Reading a nanobody interface with holo-[acyl-carrier-protein] synthase

An arginine sits on a loop of bacterial holo-[acyl-carrier-protein] synthase, between a strand carrying a second arginine and a helix carrying a glutamate. This patch is the target for a ranked series of variants of a 120-residue nanobody. All structures and binding effects described here are computed, and none has been measured.

Target sequence: MGVLGIGFDLVTVSEFAEQMDRPGTAMLDNFTPGERRDAATRSSDPARHFAARWAAKEAVIKAWSTSHFASPPVLPEMVHHLIEVVTDAWGRPGIRLRGDVAEYLMDARIHISLTHDGDMAGAFAVIESP

Starting binder: QVQLVESGGGLVQPGGSLRLSCAASGFTVRGYFTTWVRQAPGKGPEWIAVIHGHGIPYRTDSTKGRFTISRDNAKNTLYLQMTSLKPEDTALYYCAKALVFNGRFEIEYRGPGTQVTVSS

The predicted pose of the binder on its target:
């Protein structure tokens, strides 16, 4: 068992909210129907909800990219919708994978931690081999 | 809305063949893990095979190579070709869209299934 990579990302919630509100934006396409439903039904602050999930997706991508240091990228572009943040009954986050991302990472365990403070949301990801 | 609709089941004699179809809508089959699963009464679900775009195949194949999973990307349809059918193959067969959580496949969406009955 070993760590394949780590990733960290910070998102300014207000700036992220502006991107989400731009006419013609495709930003919501980066979130699963489940993530969008959770924002609508389980969050008093949807912008923070989405920003935290964006940070989590970016952290996973960075953790995967770091595990391939000095090698060409293996993940396709536009993978954010294939990396889903879910929470258990106690609010603990987990990562569901789909499509090509699931294919490349199916044997790995992904550990994720989310945080927010003020206008910032952040996420830390560790990818671990079996 | 994701939908999966199976067809092609029925009554067949031992040694016979069937081809099951699964019409998918609301997602592209090429881009996601999809699978055939069967469930006999009183038994847990049995994964037959998984098909995905590229990369490492994952199979649980108690059928000893008698069943072949395939897909037609243009029709967005999955197939299960079954040959040399035996009475123990009697089950409800359904197709499913799958995802990965903690290194394991989970069924995200499934169809209602099509019944296969193998009997004299």
């Amino acid at each position: 068992m070993g760590v394949l990579g780590i990733g960290f990302d910070l998102v300014t919630v207000s700036e992220f909210a502006e991107q989400m509100d731009r006419p013609g934006t495709a930003m919501l396409d980066n979130f699963t129907p489940g993530e969008r439903r959770d924002a609508a039904t389980r969050s008093s602050d949807p912008a923070r909800h989405f920003a935290a999930r964006w940070a989590a997706k970016e952290a996973v991508i960075k953790a995967w990219s770091t595990s391939h240091f000095a090698s060409p990228p293996v993940l396709p572009e536009m993978v954010h919708h294939l990396i889903e943040v879910v929470t258990d009954a106690w609010g603990r986050p987990g990562i569901r994978l789909r499509g090509d991302v699931a294919e490349y990472l199916m044997d790995a365990r992904i550990h994720i931690s989310l945080t927010h403070d003020g206008d910032m949301a952040g996420a830390f990801a560790v990818i671990e081999s079996p | 809305q994701v939908q999966l609709v199976e067809s092609g089941g029925g009554l067949v004699q031992p040694g016979g063949s069937l081809r099951l179809s699964c019409a998918a809508s609301g997602f592209t089959v090429r881009g996601y893990f999809t699978t055939w699963v069967r469930q006999a009464p009183g038994k847990g679900p049995e994964w037959i095979a998984v098909i995905h775009g590229h990369g490492i195949p994952y199979r649980t194949d108690s059928t000893k190579g008698r069943f072949t999973i395939s897909r037609d990307n243009a029709k967005n349809t999955l197939y299960l070709q079954m040959t040399s059918l035996k009475p123990e193959d009697t089950a409800l067969y359904y197709c499913a869209k799958a995802l990965v959580f903690n290194g394991r496949f989970e069924i995200e969406y499934r169809g209602p299934g099509t019944q296969v009955t193998v009997s004299s």

Numbering is sequential along each chain, with no antibody scheme. At the start, the binder's CDR3 loop lies along the target strand, where its Val100 makes a backbone hydrogen bond with target Leu97. Binder Glu106 and Glu108 form salt bridges with target Arg96 and the loop arginine, Arg98, respectively. CDR1 and CDR2 meet the target's loop and helix. Each round tests a substitution against the parent sequence, meaning the best design so far.

Round 1 tests N102Q in CDR3, where Asn102 only grazes target Arg109. Applied to the parent sequence, N102Q is predicted to favor binding, and it is kept. Gln102 brushes target Ile95, Ala108, Arg109 and Ile110. The longer amide may fit this edge better, though such light contacts explain little.

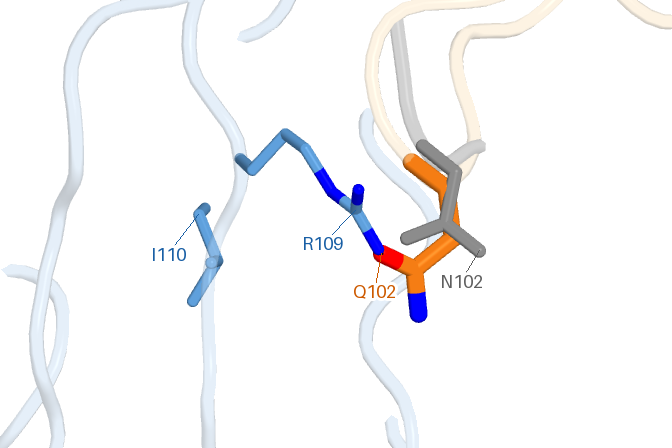
N102Q near target Arg109 and Ile110, with the old side chain in gray, the new one in orange and target residues in blue. Dashes in these pictures mark polar contacts in a single prediction; only those that persist from model to model count as bonds in the text.

Round 2 tests Y32N in CDR1, where Tyr32 rests against target Arg98 and Gly99. The computed binding call for Y32N is a loss, so tyrosine stays. Asn32 finds no stable contact, binder His52 trades its hydrogen bond to target Glu103 for contact with Met106, and binder Phe105 leaves that methionine. A small amide probably cannot replace the ring's broad surface.

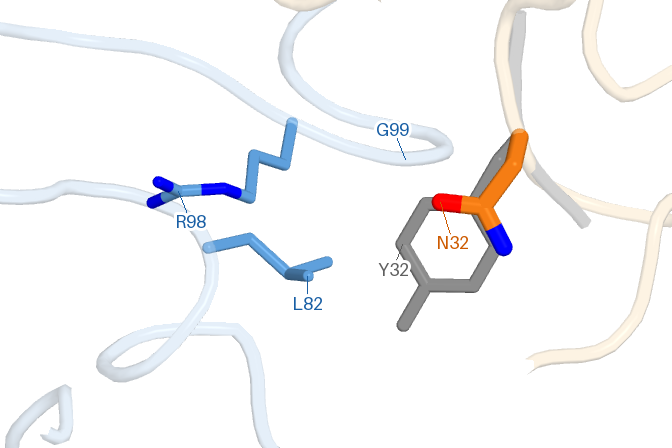
Y32N with target Leu82, Arg98 and Gly99.

Round 3 tests G55R in CDR2, where Gly55 has no lasting contact with the target. The predicted consequence is strengthened binding, and G55R is carried forward. Arg55 forms a salt bridge with target Glu103, which binder His54 stops touching. Binder His52 gains a hydrogen bond to target Asp100, and binder Pro57 meets target Met106. Giving the helix glutamate a polar partner is the likely benefit.

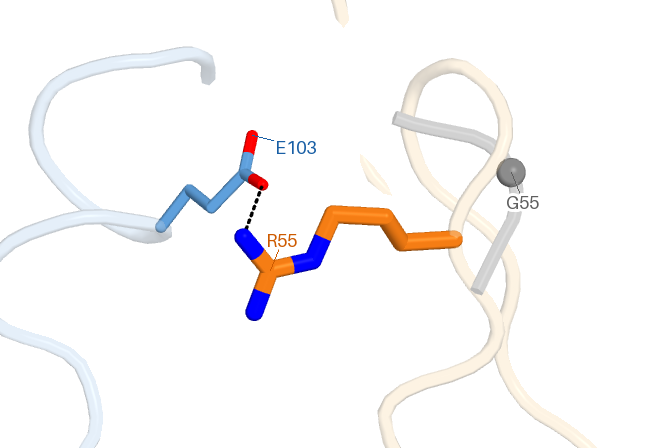
G55R with target Glu103.

Round 4 tests Y32R, replacing a ring that now lies against target Leu82 and Arg98. As I read the prediction, Y32R is a large loss for binding, and it is dropped. The variant cannot be placed reliably, so its contacts are unknown. Losing the ring and bringing positive charge near Arg98 could both contribute.

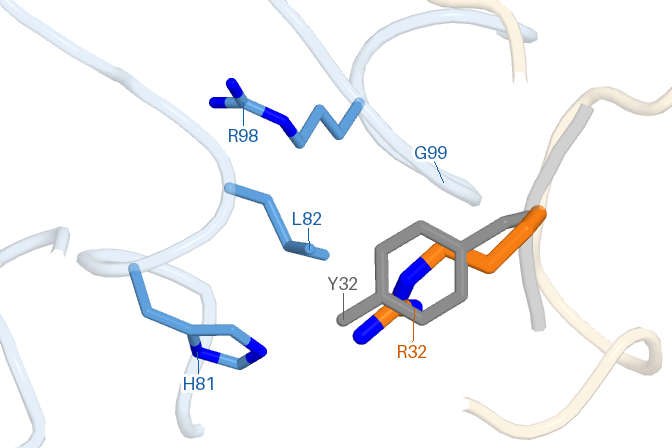
Y32R laid onto the parent's pose, with target His81, Leu82, Arg98 and Gly99.

Round 5 tests Y32L at the same spot beside target Leu82 and Arg98. In the parent sequence, Y32L is predicted to disfavor binding strongly, so Tyr32 remains. Leu32 merely skims target Gly99. Binder Gly103 gains a backbone hydrogen bond with target Ala108, and binder Lys97 is no longer near the like-charged Arg98, but neither change compensates. Hydrophobicity alone seems a poor substitute for a flat aromatic face.

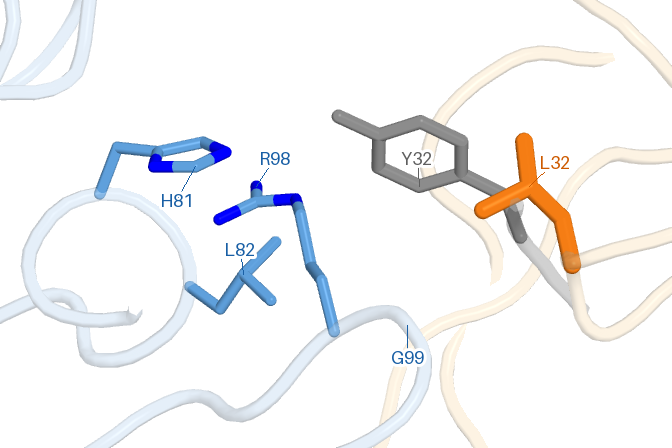
Y32L with target His81, Leu82, Arg98 and Gly99.

Round 6 tests E108V in CDR3, where Glu108 pairs with target Arg98. The modelled binding call is a large loss, and the parent sequence stands. No dependable pose emerges. Valine is short and uncharged, so removal of the salt bridge is the natural suspect.

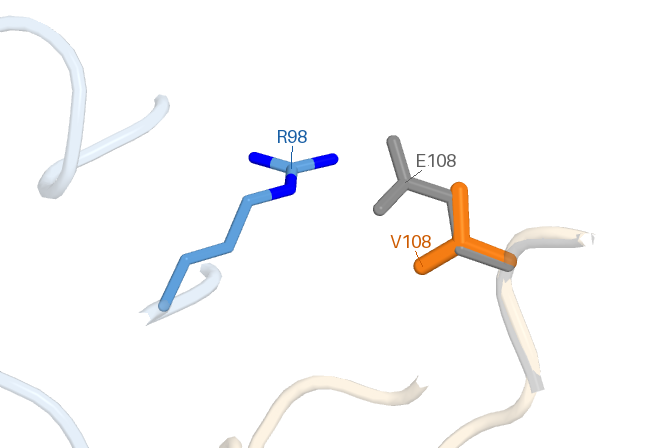
E108V laid onto the parent's pose, with target Arg98.

Round 7 tests F101L in CDR3, where Phe101 covers Gly94, Ile95 and Arg96 on the target strand. The expected consequence is weakened binding, so phenylalanine stays. Leu101 holds only Arg96. Elsewhere, binder Gln102 gains hydrogen bonds to the backbone of target Ile95, binder Tyr32 reaches target Gly99, and binder Lys97 parts from target Arg98. These shifts apparently cannot repay the ring's lost coverage of the strand.

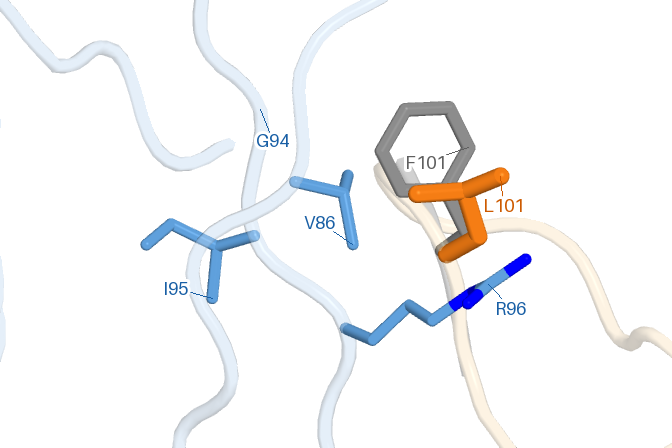
F101L with target Val86, Gly94, Ile95 and Arg96.

Round 8 tests P57I in CDR2, where Pro57 leans on target Met106. The way I see it, P57I is a predicted gain for binding, and it joins the parent sequence. Ile57 touches both Met106 and Glu103, while binder Arg55 now nestles against Glu103 as well as pairing with its charge. The branched side chain probably fills the space beside the helix more fully.

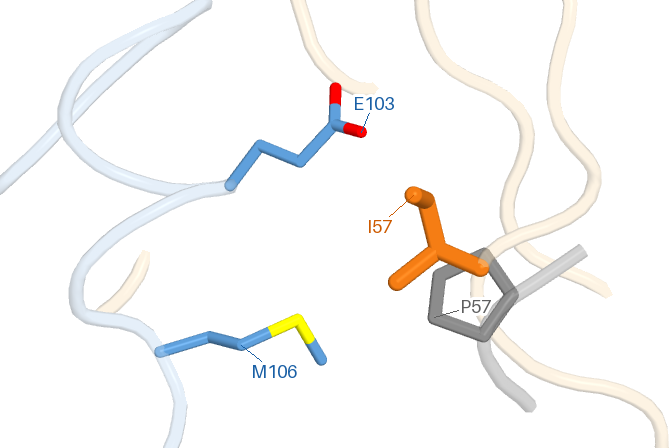
P57I with target Glu103 and Met106.

Round 9 tests G31I in CDR1, where Gly31 lightly brushes target Gly99. Applied to the parent sequence, G31I is computed to be roughly binding-neutral and is not adopted. Ile31 makes only glancing contact with target Gly99 and Asp100, suggesting that little of its added surface is buried.

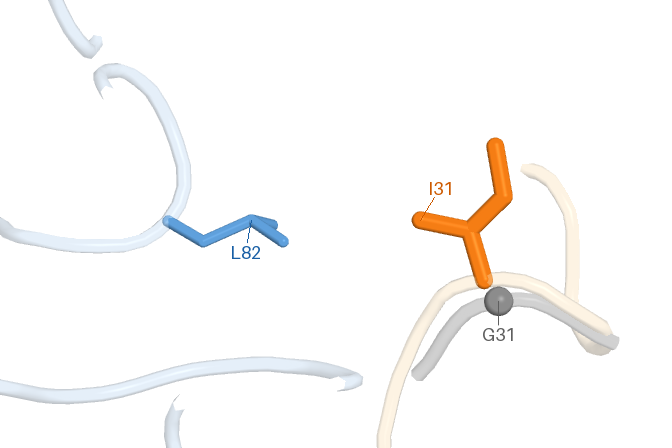
G31I with target Leu82.

Round 10 tests R55H, where Arg55 lies against target Glu103 and forms a salt bridge with it. The predicted binding call is essentially no change, so arginine stays. His55 makes a hydrogen bond to the same glutamate. A polar partner appears to be enough here, even without a full salt bridge.

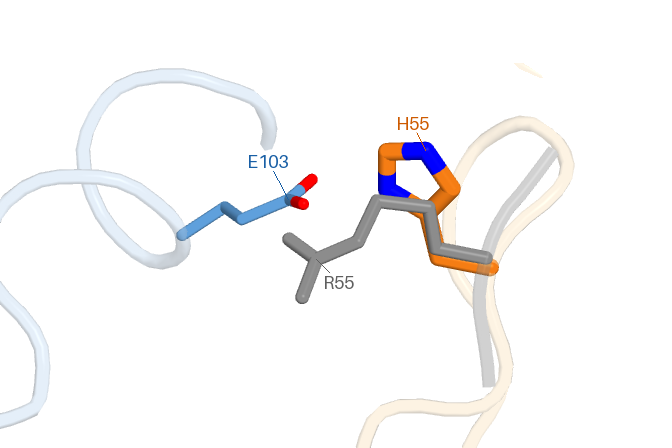
R55H with target Glu103.

Round 11 tests Y32D, with the parent's Tyr32 resting on target Arg98. The modelled consequence is weakened binding, and the substitution is set aside. Asp32 hardly reaches Arg98, binder Arg55 loses its close packing with target Glu103, and binder Phe105 loses target Met106. Opposite charge looks attractive beside an arginine, but this short side chain seems unable to do the ring's job.

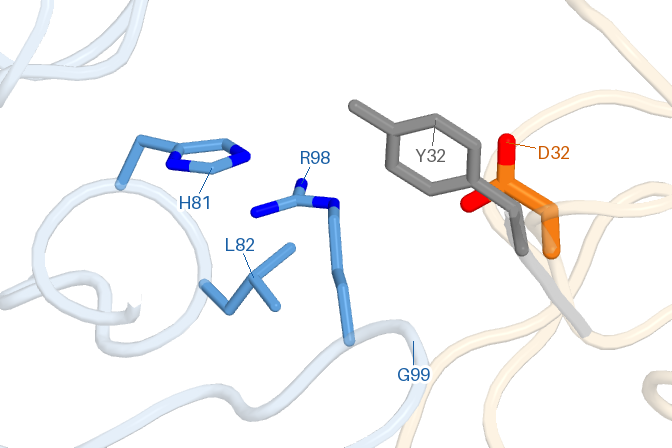
Y32D with target His81, Leu82, Arg98 and Gly99.

Round 12 tests F33R in CDR1, where Phe33 sits against Ala102 and Glu103 of the target helix. I read F33R as a large predicted loss for binding, and Phe33 is retained. There is no trustworthy pose to inspect. A flexible, charged side chain is plausibly ill suited to covering the alanine and the nonpolar stem of the glutamate.

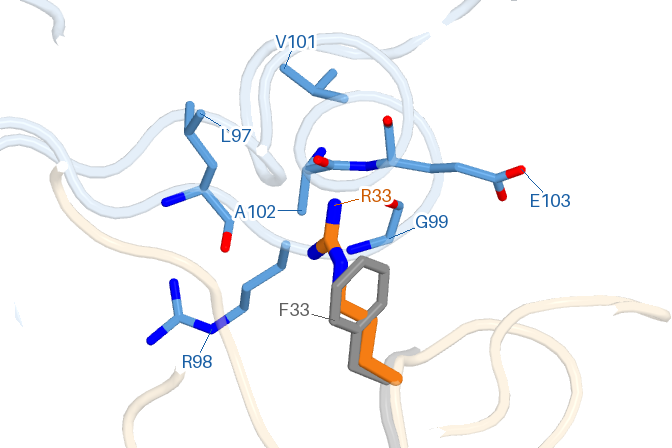
F33R laid onto the parent's pose, with target Leu97, Arg98, Gly99, Val101, Ala102 and Glu103.

Round 13 tests E108Y, replacing the salt-bridge partner of target Arg98. Made in the parent sequence, E108Y is expected to disfavor binding sharply, and it is not kept. The variant's placement is uncertain. Since both valine and the larger tyrosine fare badly, the missing negative charge is a likelier cause than size.

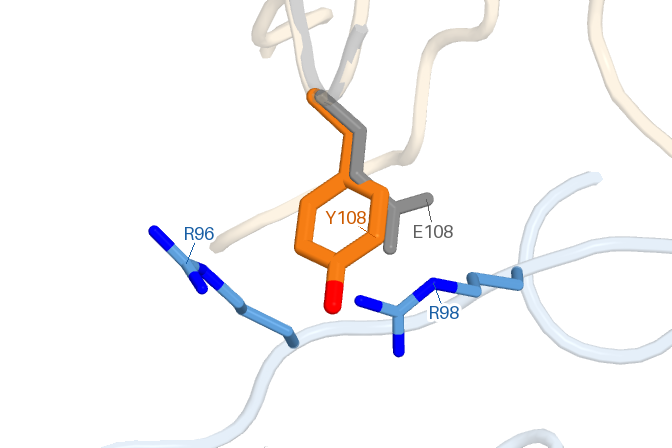
E108Y laid onto the parent's pose, with target Arg96 and Arg98.

Round 14 tests F101Y, where Phe101 now spans target Val86, Gly94, Ile95 and Arg96. The computed binding call is little or no change, and phenylalanine stays. Tyr101 gives up Val86 but keeps the rest. Set beside the leucine result, this suggests that the aromatic ring matters and an added hydroxyl is tolerated.

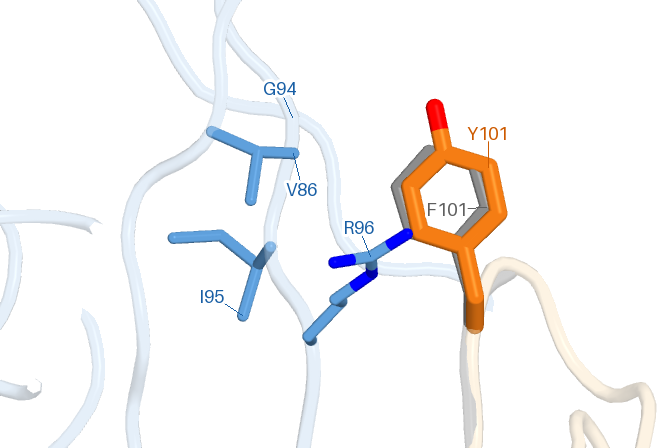
F101Y with target Val86, Gly94, Ile95 and Arg96.

Round 15 tests G31T, where Gly31 just reaches target Gly99. The predicted consequence is preserved binding, and the parent sequence is unchanged. Thr31 touches Gly99 just as faintly, as might be expected at the rim of an interface.

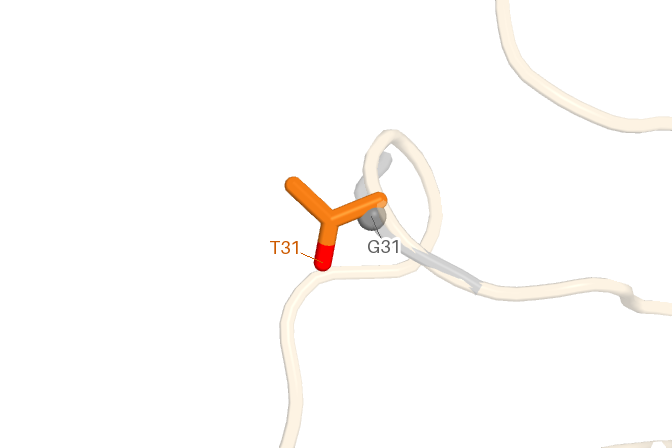
G31T, with no target residue close enough to be drawn.

The best design overall carries N102Q+G55R+P57I. Its predicted binding ranks far above that of the start, and its interface is modelled with confidence.

Final binder: QVQLVESGGGLVQPGGSLRLSCAASGFTVRGYFTTWVRQAPGKGPEWIAVIHGHRIIYRTDSTKGRFTISRDNAKNTLYLQMTSLKPEDTALYYCAKALVFQGRFEIEYRGPGTQVTVSS

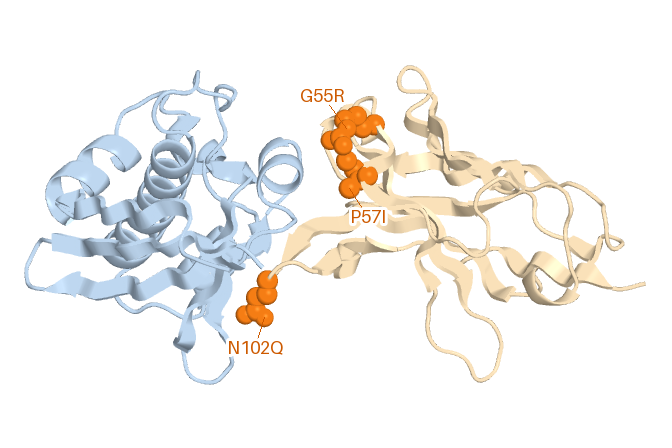
The whole final complex, with the target in pale blue, the binder in pale orange and side chains that differ from the start as orange spheres.

The predictions favor a binder that meets target Arg98 with both a negative charge, from Glu108, and an aromatic face, from Tyr32. They also favor rings at binder position 33, against the helix, and position 101, where phenylalanine or tyrosine covers the strand. The backbone bond from binder Val100 and the salt bridge from binder Glu106 are present in both the starting and final designs, although no substitution tests them.

Around this core, the predictions favor arginine or histidine at binder position 55 to engage target Glu103, isoleucine at 57 beside target Met106, and glutamine at 102 for less clear reasons. Binder position 31 accepts isoleucine or threonine without benefit. The changes to avoid are removing the charge at binder position 108 and exchanging the rings at 32, 33 or 101 for nonaromatic side chains, even when hydrophobicity or charge makes the exchange look reasonable.